Biochemist: A phenylalanine juts from a helix at this site on the target, a DUF3168 domain-containing protein. The binder is a nanobody, numbered sequentially along its chain rather than by an antibody scheme.

The target is: MIEEVILNYLRENAFSCYMSMPEKPSGNFCILEKTGDSPDEGIYTAMLAVQSYGSSDFSAAQLSHFVVQAMLDADTLPEIVSCDLVTEYNFPDTTRKRPRYQAVFSITHY

The starting nanobody is: QVQLQESGGGLVQPGGSLRLSCAASGTDKPLDMAGWYRQAPGKERELVASIFGEGMASYAESVEGRFTISRDNVKNTLYLQMNSLKPEDTAMYYCRDVDSNSWGQGTQVTVSS

Structure prediction before any mutation:
Amino acid sequence: MIEEVILNYLRENAFSCYMSMPEKPSGNFCILEKTGDSPDEGIYTAMLAVQSYGSSDFSAAQLSHFVVQAMLDADTLPEIVSCDLVTEYNFPDTTRKRPRYQAVFSITHY
Amino acid sequence: QVQLQESGGGLVQPGGSLRLSCAASGTDKPLDMAGWYRQAPGKERELVASIFGEGMASYAESVEGRFTISRDNVKNTLYLQMNSLKPEDTAMYYCRDVDSNSWGQGTQVTVSS
């Protein structure tokens, strides 16, 4: 599963990253969500969102910047053909009242 | 070539404290993306704490409120202050610099009564 590959990649790059909101989140952390995946002749294109939580808009944006830097190098993984940033924006979690940025990536993978 | 050396591990009683250090050499560059990982016997290595940029920190849920990561850019040294230690914190602790893909050799932490 491509989302598990990316989750492990982000964790190896020192991000506290999860597939769902942890019960007791501490400090800054990331949530990884796959929003789509489509096959094309043995190659897949996935859309993944990385949601970066911080204690302020500034810290969430900083975390998102580091996430983007790491994700743009994800094509060093043998499973990944390319990983491109689609968009990045301020995306506050209004339900939990937490600062958050969202970065969306298009990933071509085997 | 970045070289990382951990120190400060040892045997401690439950509820005790330890401070781990990770000295970086072979670079003038600050440890801009760095962290502490641990590996207990029979388990996979897990991220414990990380520090980014100007000192932004993240922590594993299991160490929340007990551990504090910090960095001294003048000494190029990463620290992990571990308080309220529990037997489940027993592991080999490794520091890592992400930019150089460097790992230390590890320092053993043993929490036992």

How do they meet?

Structural biologist: That phenylalanine is the target's F66. Together with F15 in a nearby target loop, it meets the binder's M33 in CDR1 and F52 in CDR2. The binder's framework takes part too, with Y37 hydrogen bonding to the target backbone at R11, E12 and A14. All structures and binding effects here are computed predictions; none is measured.

Biochemist: What does R to W at position 96, in the binder's CDR3, do?

Structural biologist: Predicted affinity falls sharply. R96 hydrogen bonds to the backbone of the target's E12, whereas the mutant has no reliable placement on the target. The large, rigid indole may be hard to fit where a flexible chain lay. The starting design stays.

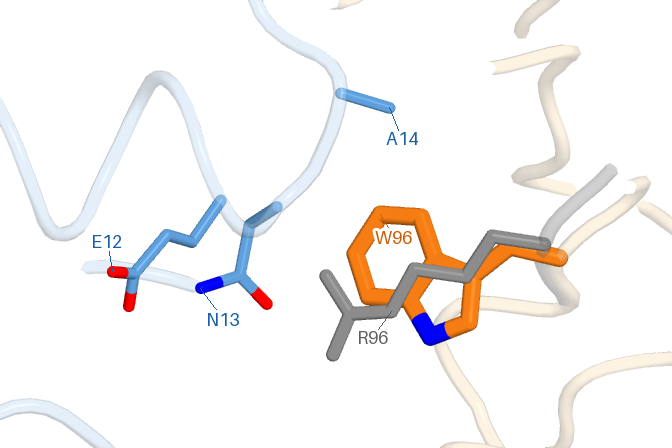
R to W at position 96 near target E12, N13 and A14, with the old side chain gray, the new one orange and target residues blue. Here and below, any dashes link polar atoms that lie close in one sampled model; the text follows the consensus of the predictions, so the two can differ.

Biochemist: What about S to F at position 50, F to L at position 52 and R to M at position 96 together?

Structural biologist: The combination is computed to be strongly unfavorable and is dropped. In CDR2, S50 sits against the target's A14 and bonds to its backbone, while F52 rests on target A14, F15 and F66. R96 supplies the bond to E12. The mutant's binding geometry is uncertain. Crowding at position 50 is plausible, but no single replacement can be blamed.

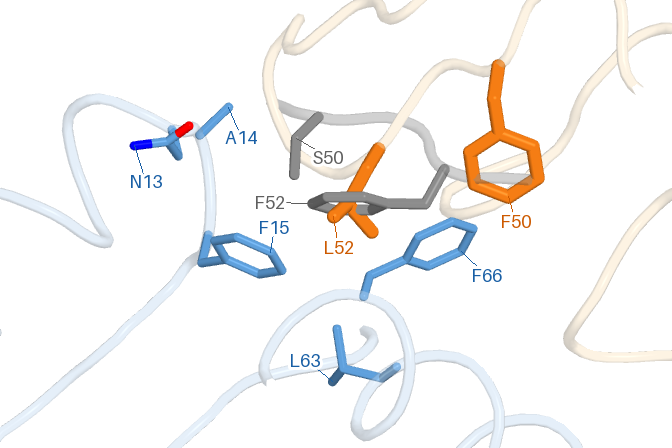
S to F at position 50 and F to L at position 52, with target A14, F15 and F66.

Biochemist: And D to Y at position 32, in CDR1?

Structural biologist: Predicted affinity rises, making this the best design so far. D32 only grazes the target's F66, and Y32 makes no consistent target contact, so the contacts don't explain the gain.

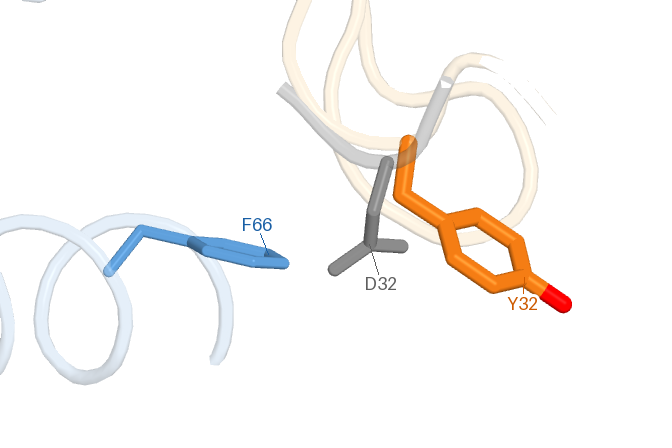
D to Y at position 32, with target F66.

Biochemist: With Y32 carried forward, how does F to N at position 52 fare?

Structural biologist: There is a large fall in predicted affinity. The binder's F52 covers a nonpolar patch formed by target A14, F15 and F66, and with asparagine no dependable complex emerges. A small polar amide is probably a poor partner for that surface. F52 stays for this reason.

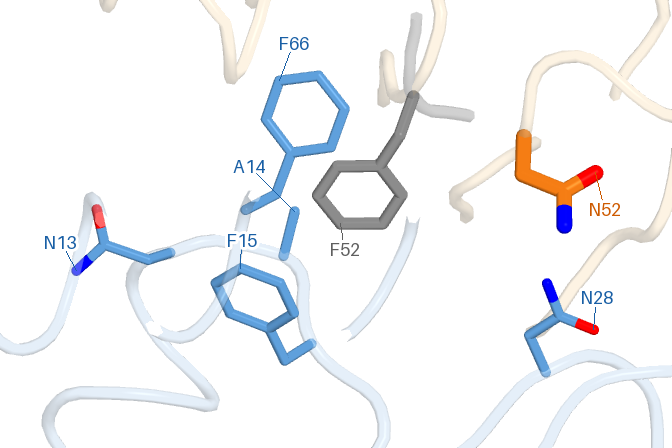
F to N at position 52, with target A14, F15 and F66.

Biochemist: What happens with R to T at position 96?

Structural biologist: Predicted affinity is essentially unchanged. In the best design so far, R96 only brushes the target's E12, and T96 has no persistent contact. That suggests the arginine contributes little, and that tryptophan's problem is its bulk. R96 is retained.

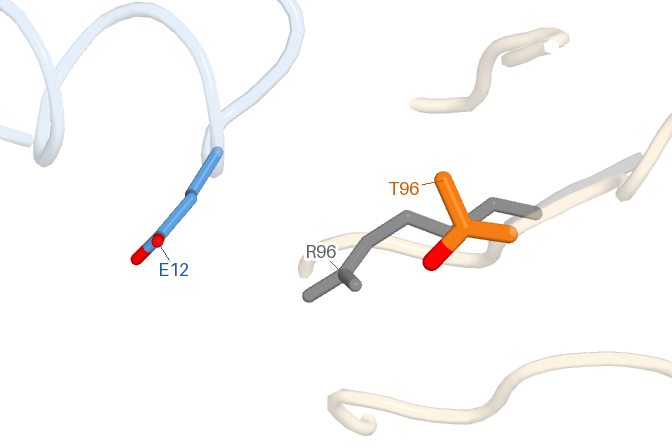
R to T at position 96, with target E12.

Biochemist: And S to D at position 58, in CDR2?

Structural biologist: It is computed to be very unfavorable, so serine stays. S58 lies against the target's N28 and hydrogen bonds to its backbone, but the mutant cannot be placed with confidence. Aspartate normally cannot donate a hydrogen bond as serine does, and its charge may sit badly near backbone carbonyls.

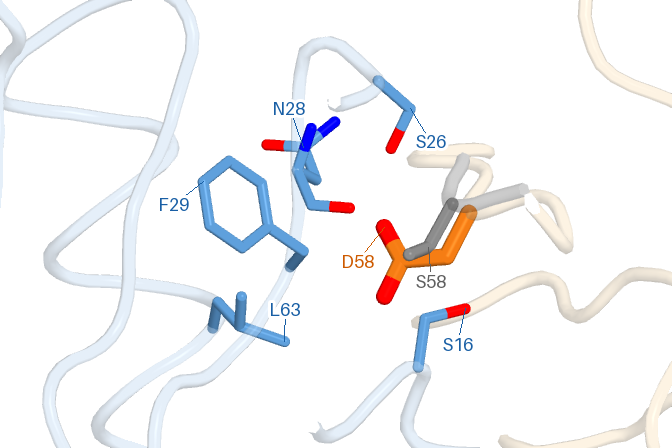
S to D at position 58, with target S16, N28 and F29.

Biochemist: What does S to G at position 50 do?

Structural biologist: Predicted affinity holds about level, and S50 is kept. Glycine gives up the bond to the target's A14 backbone and hardly reaches that residue. Elsewhere, binder M33 loses target F66, binder M56 loses target N28, and binder S58 loses its bond to N28, while binder R96 settles against target E12. The serine's hydroxyl appears dispensable.

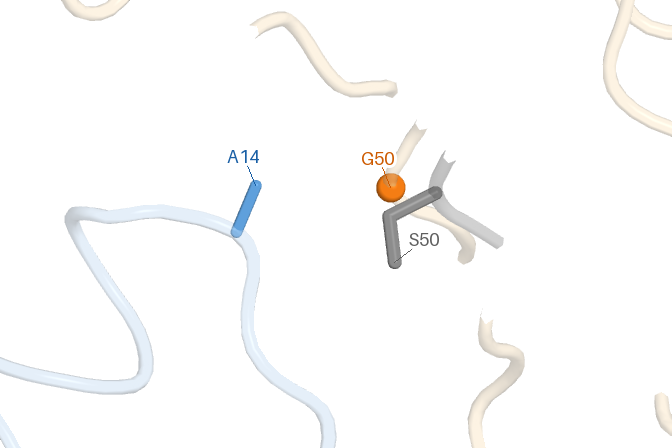
S to G at position 50, with target A14.

Biochemist: How about M to R at position 56, also in CDR2?

Structural biologist: Predicted affinity falls steeply, and the replacement is discarded. M56 nestles between the target's N28 and the helix bearing S59, Q62, L63 and F66. Arginine leaves the binding arrangement unresolved. A likely cost is putting a long, charged side chain against nonpolar L63 and F66.

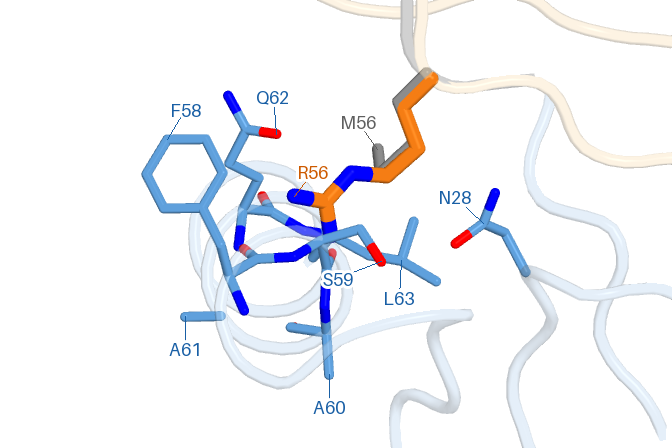
M to R at position 56, laid onto the earlier design's pose, with target N28, S59, Q62 and L63.

Biochemist: And M to L at position 56?

Structural biologist: This is computed to be strongly favorable and becomes the best design so far. L56 keeps methionine's contacts with target N28, S59, Q62 and L63 but no longer reaches F66, and the binder's F52 gains contact with L63. Leucine is branched and less flexible, so it may fit more snugly and give up less freedom on binding.

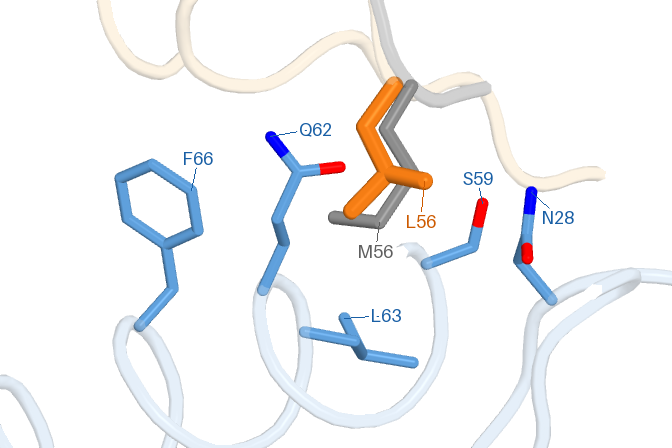
M to L at position 56, with target N28, S59, Q62, L63 and F66.

Biochemist: From there, what about L to K at position 56, A to G at position 57 and S to L at position 58?

Structural biologist: Predicted affinity falls a long way, and none of them is kept. Beforehand, L56 lies against the target helix, the backbone of A57 bonds to target N28, and S58 bonds to target S16 and the N28 backbone. The mutant yields no trustworthy pose. Lysine's charge, glycine's flexibility and the missing hydroxyl could each contribute, but their effects can't be separated.

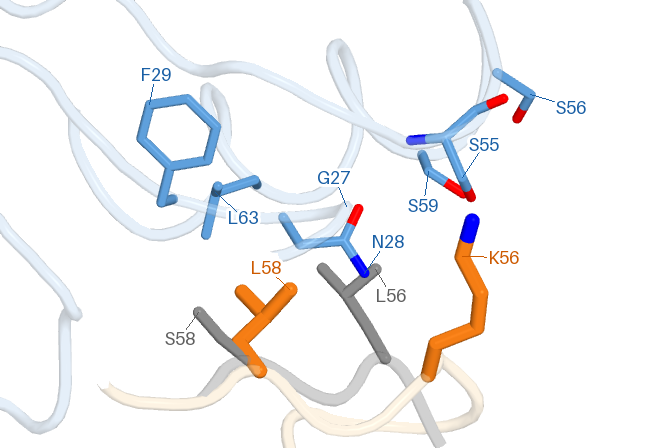
L to K at position 56 and S to L at position 58, laid onto the earlier design's pose, with target N28, S59 and L63.

Biochemist: What comes of S to D at position 50?

Structural biologist: The replacement is computed to be highly unfavorable, so S50 remains. Serine fits against the target's A14 and bonds to its backbone, while aspartate leaves no convincing complex. Since glycine is tolerated, the trouble is probably added charge or size in a close space rather than the lost bond.

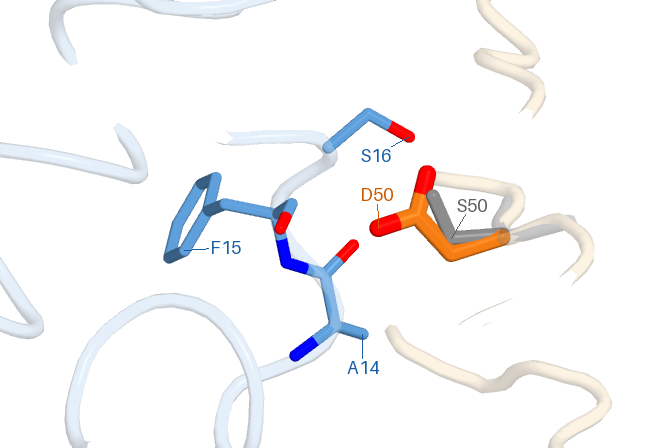
S to D at position 50, laid onto the earlier design's pose, with target A14, F15 and S16.

Biochemist: And F to L at position 52, A to L at position 57 and S to Q at position 58 together?

Structural biologist: Predicted affinity rises, and all three enter the best design so far. L52 keeps target F15 and F66 but loses A14 and L63. L57 bonds to target N28 through its backbone, as alanine does. Q58 lies along target F15, S16 and N28, keeps the bond to the N28 backbone, and now bonds to the backbone of S16. Its longer, neutral amide may bridge those loops better than serine, though no mutant isolates that effect.

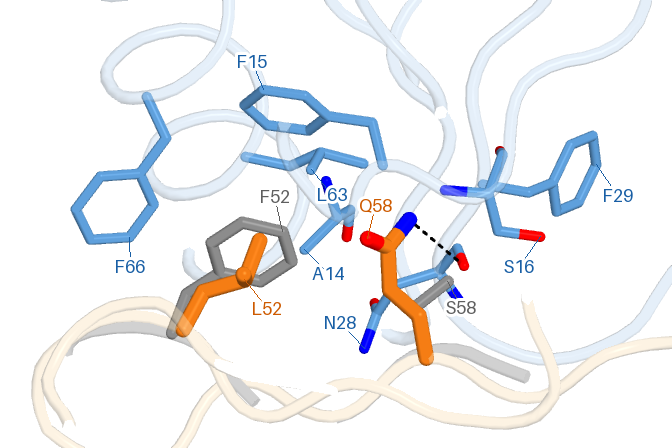
S to Q at position 58 and F to L at position 52, with target F15, S16, N28 and F66.

Biochemist: What does Y to L at position 32 do?

Structural biologist: It makes no appreciable difference to predicted affinity, and Y32 stays. Tyrosine just skims the target's F66, and leucine has no lasting contact. An aromatic ring seems unnecessary here, so the earlier gain may reflect removing aspartate.

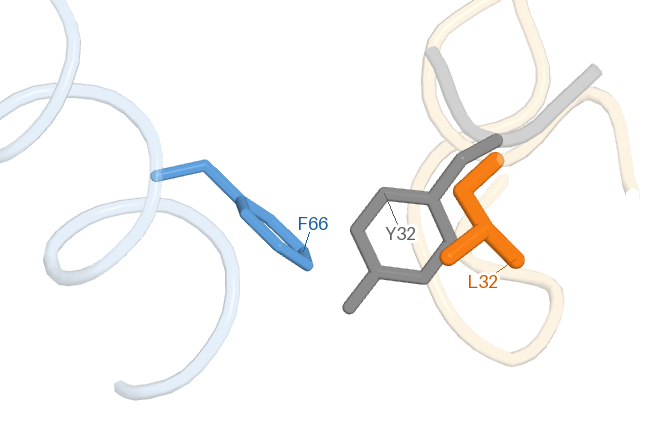
Y to L at position 32, with target F66.

Biochemist: How does L to F at position 56 fare?

Structural biologist: Predicted affinity falls, so L56 is kept. F56 touches target N28, S59, Q62 and L63 as leucine does, and adds F66. Methionine also reaches F66 and also does less well than leucine, which suggests that shape matters more here than reach.

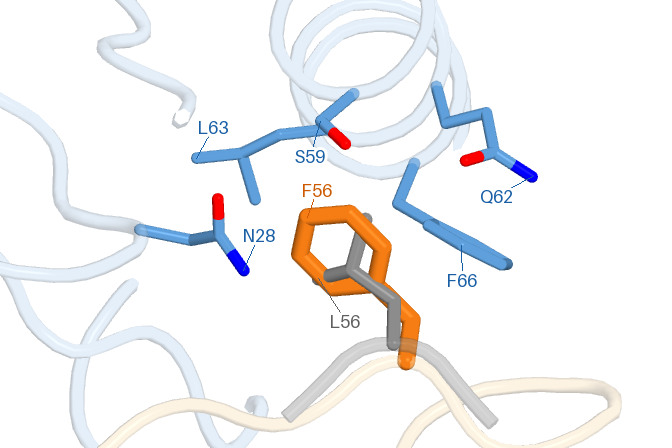
L to F at position 56, with target N28, S59, Q62, L63 and F66.

Biochemist: And V to H at position 98, in CDR3?

Structural biologist: That is computed to be unfavorable, and valine stays. Both side chains rest on the target's N13, and in the mutant the binder's L56 also gains contact with target F66. These contacts offer no clear reason for the loss.

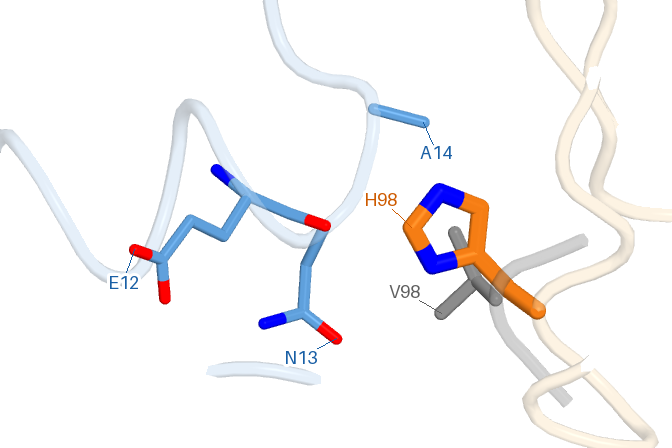
V to H at position 98, with target E12, N13 and A14.

Biochemist: What about R to Y at position 96?

Structural biologist: With tyrosine, predicted affinity falls, so R96 remains. In the best design so far, arginine bonds to the backbone of the target's E12, which Y96 scarcely touches. Because threonine is tolerated in an earlier design without that bond, a bulky ring is the likelier problem, as with tryptophan.

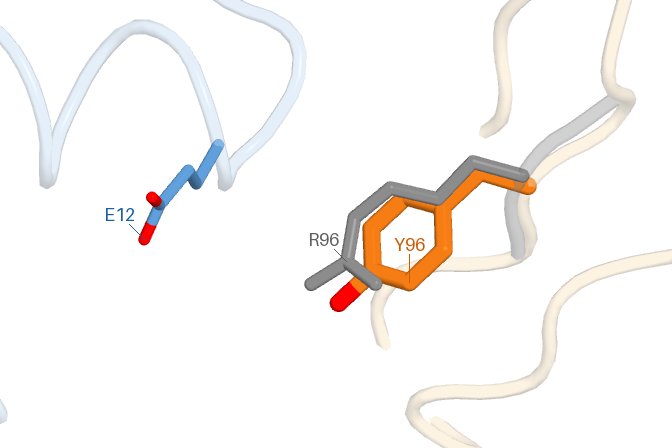
R to Y at position 96, with target E12.

Biochemist: Which design is best overall?

Structural biologist: The one carrying D to Y at position 32, F to L at position 52, M to L at position 56, A to L at position 57 and S to Q at position 58. Its predicted affinity is far above the starting design's, and its interface is modelled with confidence.

Its sequence is: QVQLQESGGGLVQPGGSLRLSCAASGTDKPLYMAGWYRQAPGKERELVASILGEGLLQYAESVEGRFTISRDNVKNTLYLQMNSLKPEDTAMYYCRDVDSNSWGQGTQVTVSS

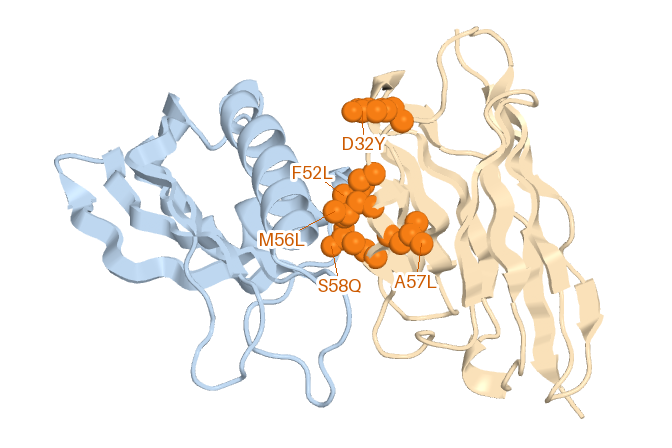
The whole final complex, with the target pale blue, the binder pale orange and side chains that differ from the start as orange spheres.

Biochemist: So what does this target want from a binder?

Structural biologist: The predictions favor a CDR2 that combines nonpolar packing with hydrogen bonds to the target's backbone. Binder position 56 does best with leucine against target N28, S59, Q62 and L63. Position 52 suits a hydrophobic side chain, phenylalanine or leucine, over target F15 and F66. Position 58 suits a neutral hydrogen bonder, with glutamine favored as part of a combination, and position 57 meets target N28 through its backbone. Position 50 is best kept small and uncharged beside target A14.

Around that core, the predictions prefer valine to histidine at binder position 98, and tyrosine or leucine to aspartate at 32. The binder's M33 and its framework residues Y37, L47, E61 and E64 also make contact, though no replacement tests them. The modelled results argue against aspartate at 50 or 58, asparagine at 52, positive charge or phenylalanine at 56, and large aromatic rings at 96.